# Editing a nanobody against a DUF2442 domain-containing protein

The nanobody covered a patch of the target formed by an exposed helix, the neighbouring strands and their connecting loop, and the end of the chain. The target was a DUF2442 domain-containing protein from unclassified Gammaproteobacteria, possibly just one domain of it.

Target sequence: MIAKVQDLKISASHEGIAEVLLTIKHDNGGLTQVPLDYFAITSLMESCQVESIEGIVGTEWDKVRDAIESSHNR

Starting nanobody: QVQLQESGGGLVQAGGSLRLSCAASGRISSIVIFGWFRQAPGKEREFVATILWKFDFTYYTDSVKGRFTISRDNAKNTVYLQMNSLKPDDTAVYYCAAKGRERDSSGNLKPYDYWGQGTQVTVSS

The predicted pose of the binder on its target:
């Protein structure tokens, strides 16, 4: 089952810290929303080798999960 | 450890432009994000704009979208806020802020760690 980033929305948190809310589309048609803090954003953009956040659309969930996990171990 | 010094504030007529600068010095290698905040007299400090130091990622509060642009010059360790189409409501002390990589004991992000002294922007009608 392959889940991919379908879309993203950028917003600020309560302290003015930017967040990205990913919409993940699963093979069964289901949608899951996953919040990224900017550490996770940084890790994901590094692993995807993109210069802008919009470049992560189409990324597989496994890569998103690994980036989130890596951001907590920093 | 990290020092932030703002400059570029002043008095400007409504509709005018100013560019603020925030020069960072010290242990800047640990800084991940910069932001601009502002505080008008008698009001709470409010978020204006933020930028990731390493990537082309920016976000603006709604009231400044389309008028203000945050940017960076990594070689000069400087962040900028270009303010166009200024309005009297933009009158405030503007602060540069920066955040390192630390999380709190619950794993949540801490608030911005480092703050400049502020620079006054006054927009006359």

All structures and all effects on binding described here came from calculation, not from experiment. A script chose the edits, always in the nanobody, and each mutant was built from and compared with the incumbent, the best design up to that point. Residues are numbered sequentially along each chain, not by an antibody scheme.

## 1. L52R+R103N

L52 in CDR2 rested on target Y38, while R103 in CDR3 formed a salt bridge with target D37 and touched F39. Computed binding went down sharply, and the mutant was dropped. No reliable complex emerged. A charge placed at a hydrophobic contact or the loss of the salt bridge could each have been responsible.

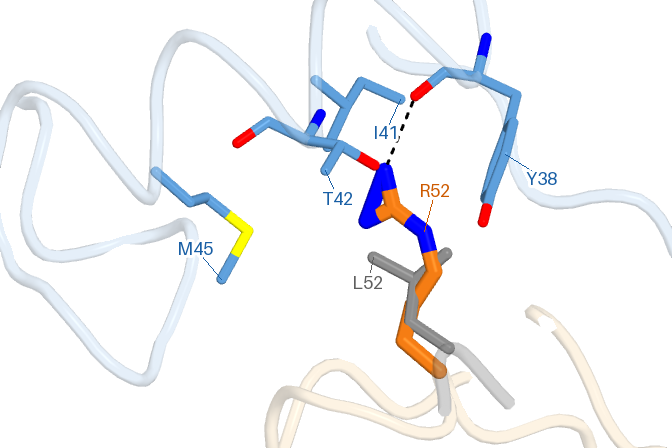
L52R near target Y38, I41, T42 and M45, with the old side chain gray, the new one orange and target residues blue. Throughout, dashed lines are the polar contacts of just the one model drawn; some don't hold up in repeat predictions, and the text doesn't count them.

## 2. T50P+E102D

T50 in CDR2 grazed target G16 and A18, and E102 in CDR3 grazed target F39. Computed binding held roughly steady, so the incumbent stayed. P50 and D102 remained only lightly in touch with target A18 and F39, respectively, suggesting that neither position contributed much at this stage.

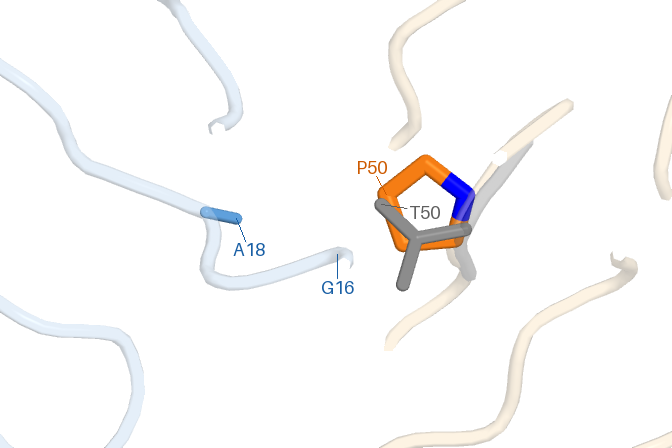
T50P beside target G16 and A18.

## 3. I33V+F55V

I33 in CDR1 lay against target Y38, and F55 in CDR2 covered T42, M45 and E46 on the target helix. Computed binding went up, making this mutant the incumbent.

Both valines kept their main contacts, although V55 no longer reached target E46. Nanobody L52 gained target I41 and K54 gained T42, while D56 lost a backbone hydrogen bond to E51. Smaller side chains may have let the loops settle closer to the helix.

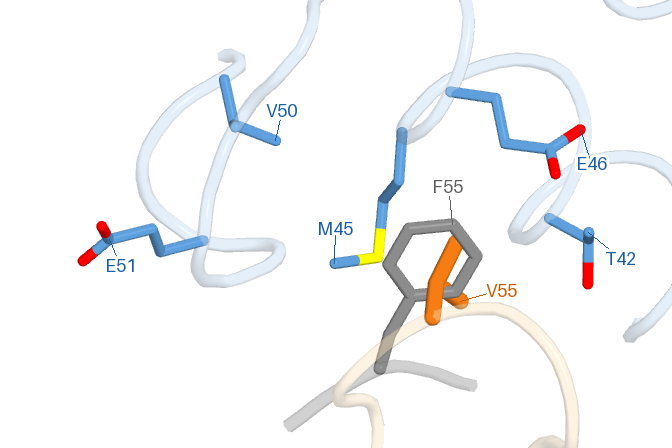
F55V with target T42, M45, E46 and E51.

## 4. V55L+R101F

V55 sat on target T42 and M45. R101 in CDR3 touched target F39 and lay near the like charge of R74. The pair sent computed binding far down and was discarded. The model could not place the nanobody with confidence, leaving no contacts to explain why.

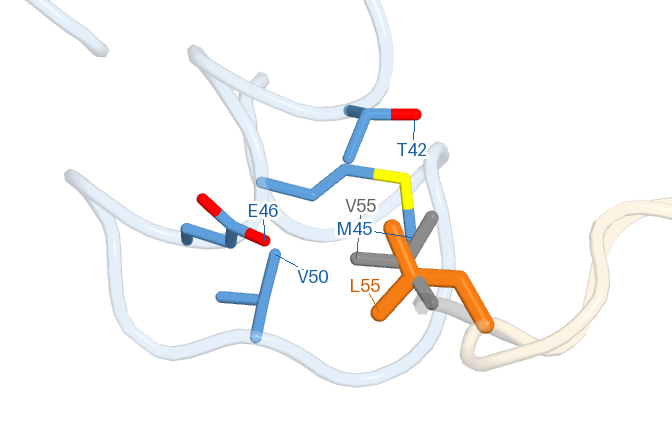
V55L near target T42, M45 and E46.

## 5. V32L+Y112W

V32 in CDR1 touched target F39, and Y112 in CDR3 lay on target G16, hydrogen bonding to its backbone. With these edits computed binding went up, and both were carried forward.

L32 spanned target Y38 and F39. W112 covered target G16 and I17 and bonded to the backbone of E15 instead. Nanobody T50 also gained a hydrogen bond to target Y38. The larger side chains probably filled spare room, though their shares of the gain could not be separated.

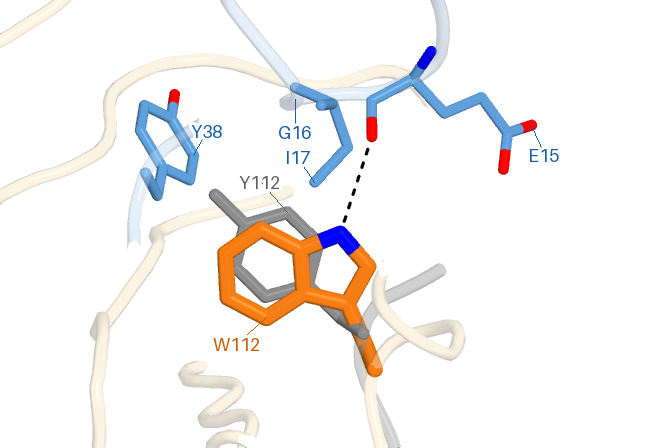
Y112W among target E15, G16, I17 and Y38.

## 6. T50V+Y59W

T50 now touched target G16 and hydrogen bonded to Y38, while Y59 in CDR2 lay across target I10, A12 and A18. Computed binding went down, and the incumbent stood.

Valine resembles threonine in shape but has no hydroxyl, so the bond to target Y38 vanished. W59 lost target A18 despite its larger ring. The missing bond or an awkward fit against the strands could account for the decline.

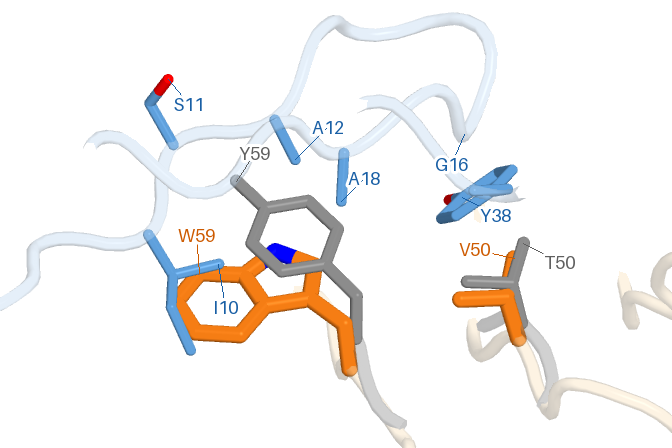
Y59W and T50V with target I10, A12, G16, A18 and Y38.

## 7. V55A+L109I

V55 contacted target T42 and M45, and L109 in CDR3 lay against target D37, Y38 and F39. The mutant was rejected after computed binding went down steeply.

A55 retained only target M45, and I109 exchanged target D37 for I17. Nanobody K54 lost its salt bridge to target E46, and R103 lost contacts with S71 and H72. Altered packing seemed to have disturbed polar contacts in both loops.

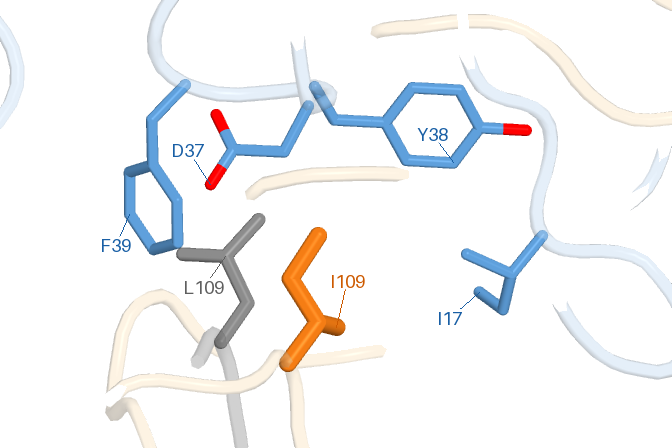
L109I beside target I17, D37, Y38 and F39.

## 8. Y59K+G107L

Y59 covered target I10, A12 and A18, whereas G107 in CDR3 only brushed target H72. Computed binding went a long way down, and neither edit was kept. The predicted placement was too uncertain to interpret. Lysine may have suited that nonpolar patch poorly, or leucine may have crowded the CDR3 loop.

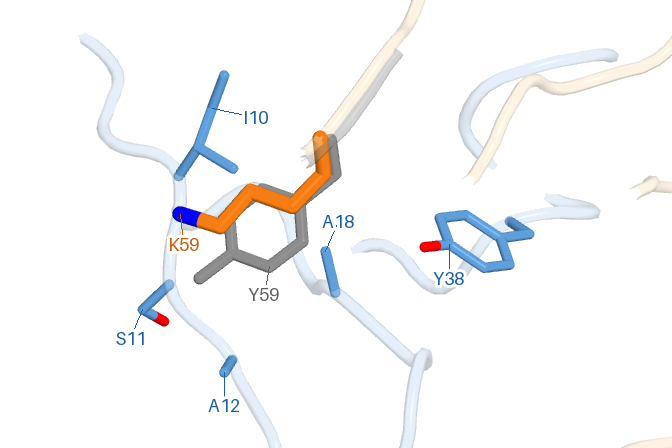
Y59K overlaid on the incumbent's pose, near target I10, A12 and A18.

## 9. L32N+W112Y

L32 bridged target Y38 and F39, while W112 covered target G16 and I17 and bonded to the E15 backbone. Here computed binding went down heavily, leaving the incumbent in place.

N32 found a hydrogen bond to target T42 but gave up Y38. Y112 bonded to the target G16 backbone but no longer packed against the loop. The polar contacts apparently did not make up for the lost nonpolar surface.

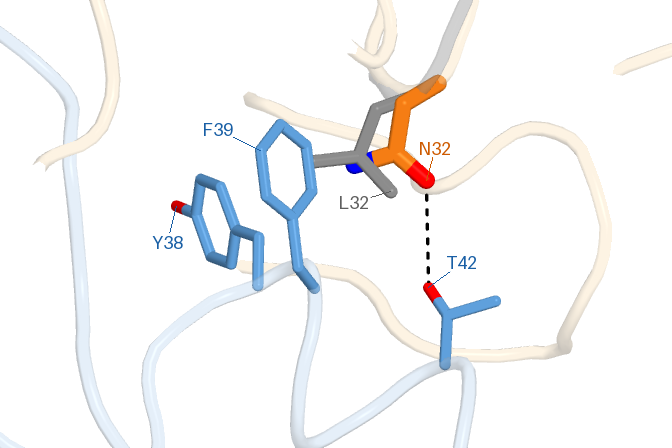
L32N with target Y38, F39 and T42.

## 10. Y59V+R101Y

Y59 lay on target I10, A12 and A18, and R101 touched target F39. Computed binding went up by a wide margin, and the mutant became the incumbent.

Y101 packed against both target F39 and R74, plausibly because an aromatic ring can lie along an arginine without repelling it. V59 only skimmed its patch, but nanobody framework residue F47 gained target A12 and H14, including a backbone hydrogen bond with H14. Less bulk at position 59 may have let the framework approach.

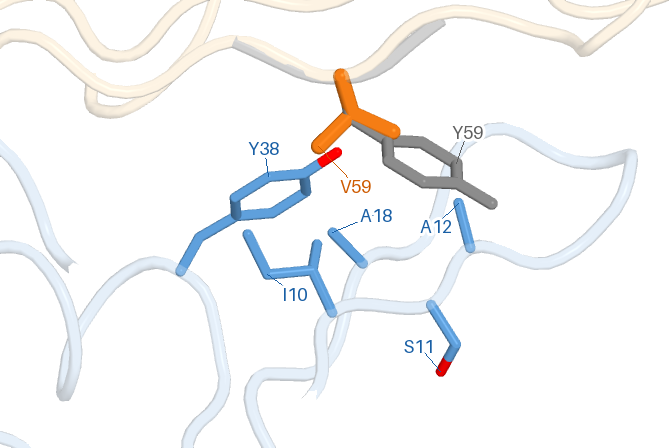
Y59V near target I10, A12 and A18.

## 11. F57D+R103Q

F57 in CDR2 nestled among target I10, V20, I41 and I53. R103 paired with target D37, touched F39 and H72, and hydrogen bonded to S71. A large drop in computed binding ruled the mutant out. No dependable binding geometry was found. Aspartate in a hydrophobic pocket was probably costly, and glutamine could not form the salt bridge.

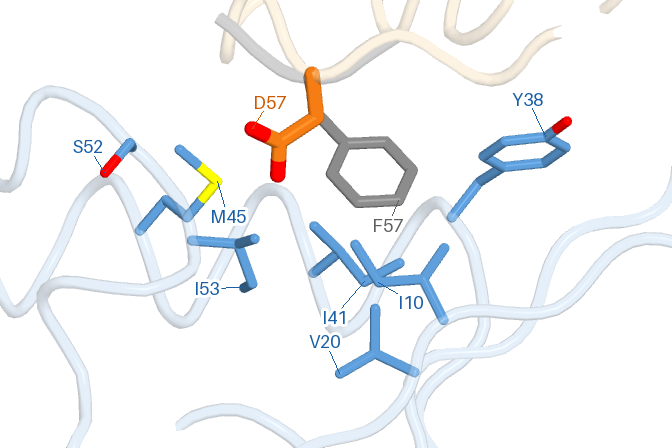
F57D overlaid on the incumbent's pose, among target I10, V20, I41 and I53.

## 12. L32I+Y101R

L32 touched target Y38 and F39, and Y101 touched target F39 and R74. Computed binding went down markedly, so the incumbent was retained.

I32 kept the same partners, but R101 lost target R74, and nanobody R103 came away from target S71 and H72. This pointed toward the returning arginine weakening the hold on the target's tail, although the different branching of isoleucine could also have mattered.

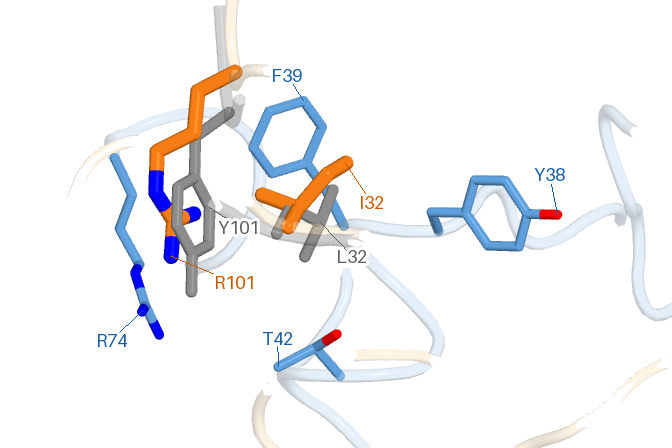
L32I and Y101R with target Y38, F39 and R74.

## 13. T50A+L109A

T50 hydrogen bonded to target Y38, and L109 packed against target D37, Y38 and F39. The two alanines took computed binding down and were not kept.

A50 still touched target Y38 but could not bond to it, and A109 merely grazed F39. New target contacts from nanobody V55 and V59 evidently did not compensate.

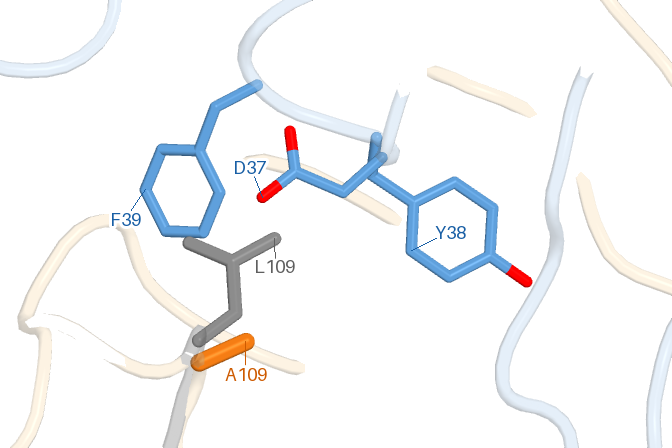
L109A beside target D37, Y38 and F39.

## 14. L32F+V55G

L32 lay on target Y38 and F39, with V55 farther along the helix on T42 and M45. Computed binding went far down, and the mutant was set aside.

F32 added target T42, but G55 had no lasting contact. Nanobody L52 lost target I41, and the salt bridge from K54 to target E46 broke. Glycine may have loosened CDR2, though crowding by the phenylalanine could not be excluded.

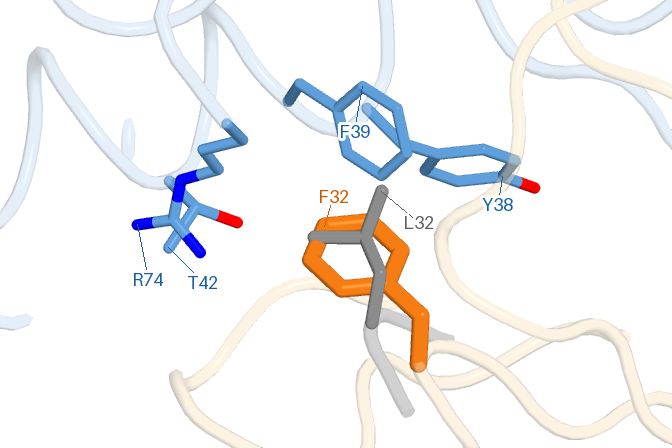
L32F with target Y38, F39, T42 and R74.

## 15. K54L+G107N

K54 in CDR2 formed a salt bridge with target E46, and G107 brushed target H72. Computed binding was essentially unchanged, and the incumbent remained.

L54 packed on target T42, while N107 touched and hydrogen bonded to target H72. Either the salt bridge was worth little, or these new contacts offset its loss.

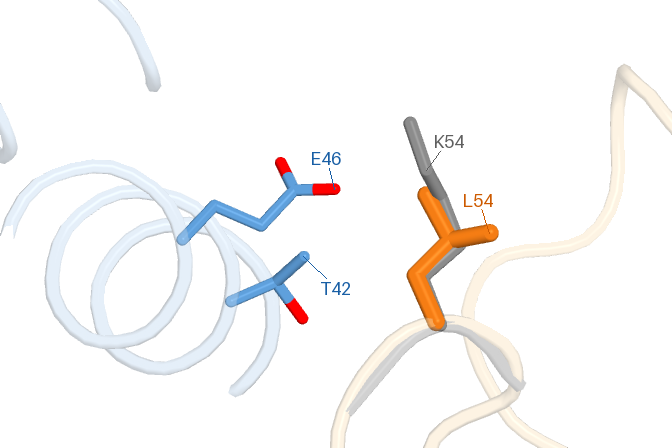
K54L near target T42 and E46.

## 16. V33I+L109M

V33 touched target Y38, and L109 contacted target D37, Y38 and F39. Although both edits were conservative, computed binding went down sharply and they were discarded.

I33 stayed on target Y38, and M109 traded target D37 for I17, as isoleucine had. Nanobody V55 lost target T42, and R103 lost a hydrogen bond to S71. The fit around target Y38 seemed sensitive to side-chain shape.

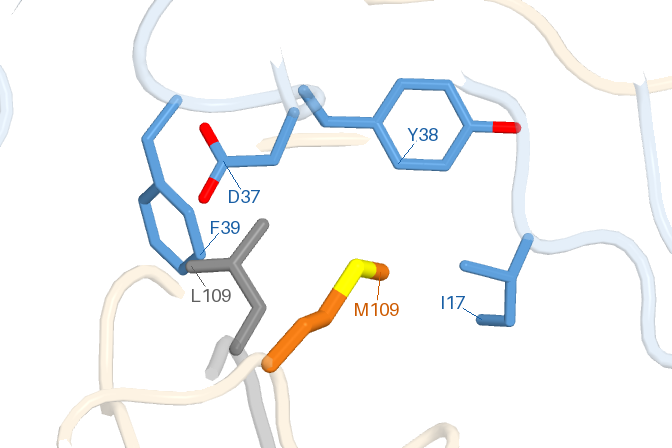
L109M with target I17, D37, Y38 and F39.

## 17. V55L+D56E

V55 rested on target T42 and M45, and its CDR2 neighbour D56 skimmed target M45, E51 and S52. Lengthening both brought computed binding down, so the incumbent stayed.

L55 also reached target E46 and E56 remained peripheral, but nanobody L52 lost target I41. As with the original phenylalanine, extra bulk at position 55 may have held the loop off the helix.

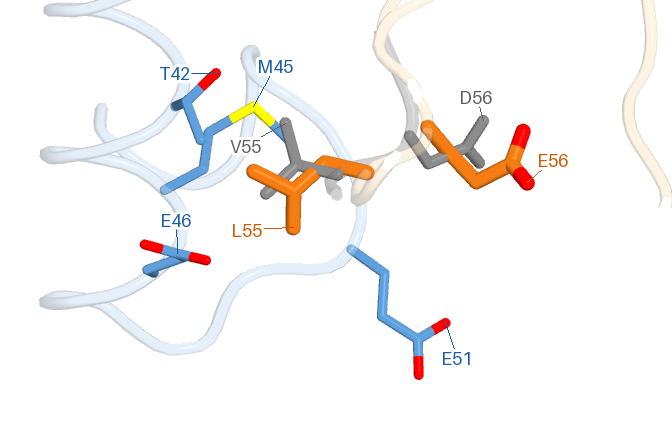
V55L and D56E near target T42, M45, E46 and E51.

## 18. V33I+Y101R

V33 packed against target Y38, and Y101 against target F39 and R74. Restoring the starting residues drove computed binding far down, and the mutant was rejected.

I33 kept its contact, but R101 again lost target R74. The hydrogen bonds from nanobody F47 to target H14 and from T50 to Y38 also disappeared. Each edit had featured in another steep decline, so neither could be blamed alone.

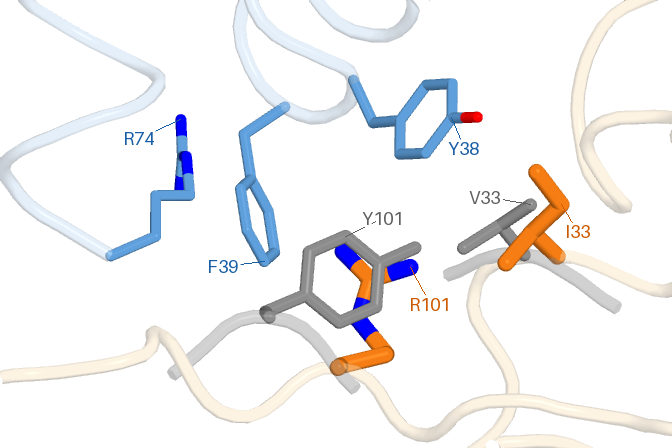
Y101R and V33I with target Y38, F39 and R74.

## The resulting design

The best design overall was mutant 10, which carried V32L+I33V+F55V+Y59V+R101Y+Y112W. Its computed binding was far above that of the starting nanobody, and its interface was predicted with confidence.

Final nanobody: QVQLQESGGGLVQAGGSLRLSCAASGRISSILVFGWFRQAPGKEREFVATILWKVDFTVYTDSVKGRFTISRDNAKNTVYLQMNSLKPDDTAVYYCAAKGYERDSSGNLKPWDYWGQGTQVTVSS

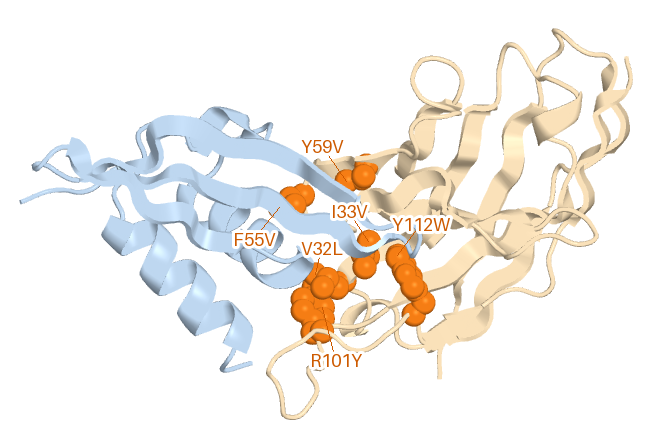
The whole final complex, with the target pale blue, the nanobody pale orange and side chains that differ from the start as orange spheres.

## What the predictions favored

Because edits came in pairs, preferences at single positions were inferences. The interface centred on target Y38 and F39, where the predictions favored closely fitted aliphatic side chains at nanobody L32, V33, L52 and L109, with the T50 hydroxyl bonding to Y38. Along the helix, valine at nanobody position 55 suited target T42 and M45, while the F57 ring filled the pocket of target I10, V20, I41 and I53.

At the target's tail, the predictions favored nanobody Y101 against R74, and R103 linking D37 with S71 and H72. On the strand and loop side, they favored a small V59, framework F47 against target H14, and the broad ring of W112 by target E15 and G16. Nanobody positions 54 and 102 appeared more tolerant.

The changes to avoid, on this computed evidence, were new charges on the hydrophobic patches, arginine at nanobody position 101, loss of R103, a larger or smaller residue than valine at 55, and even conservative reshaping of the side chains around target Y38.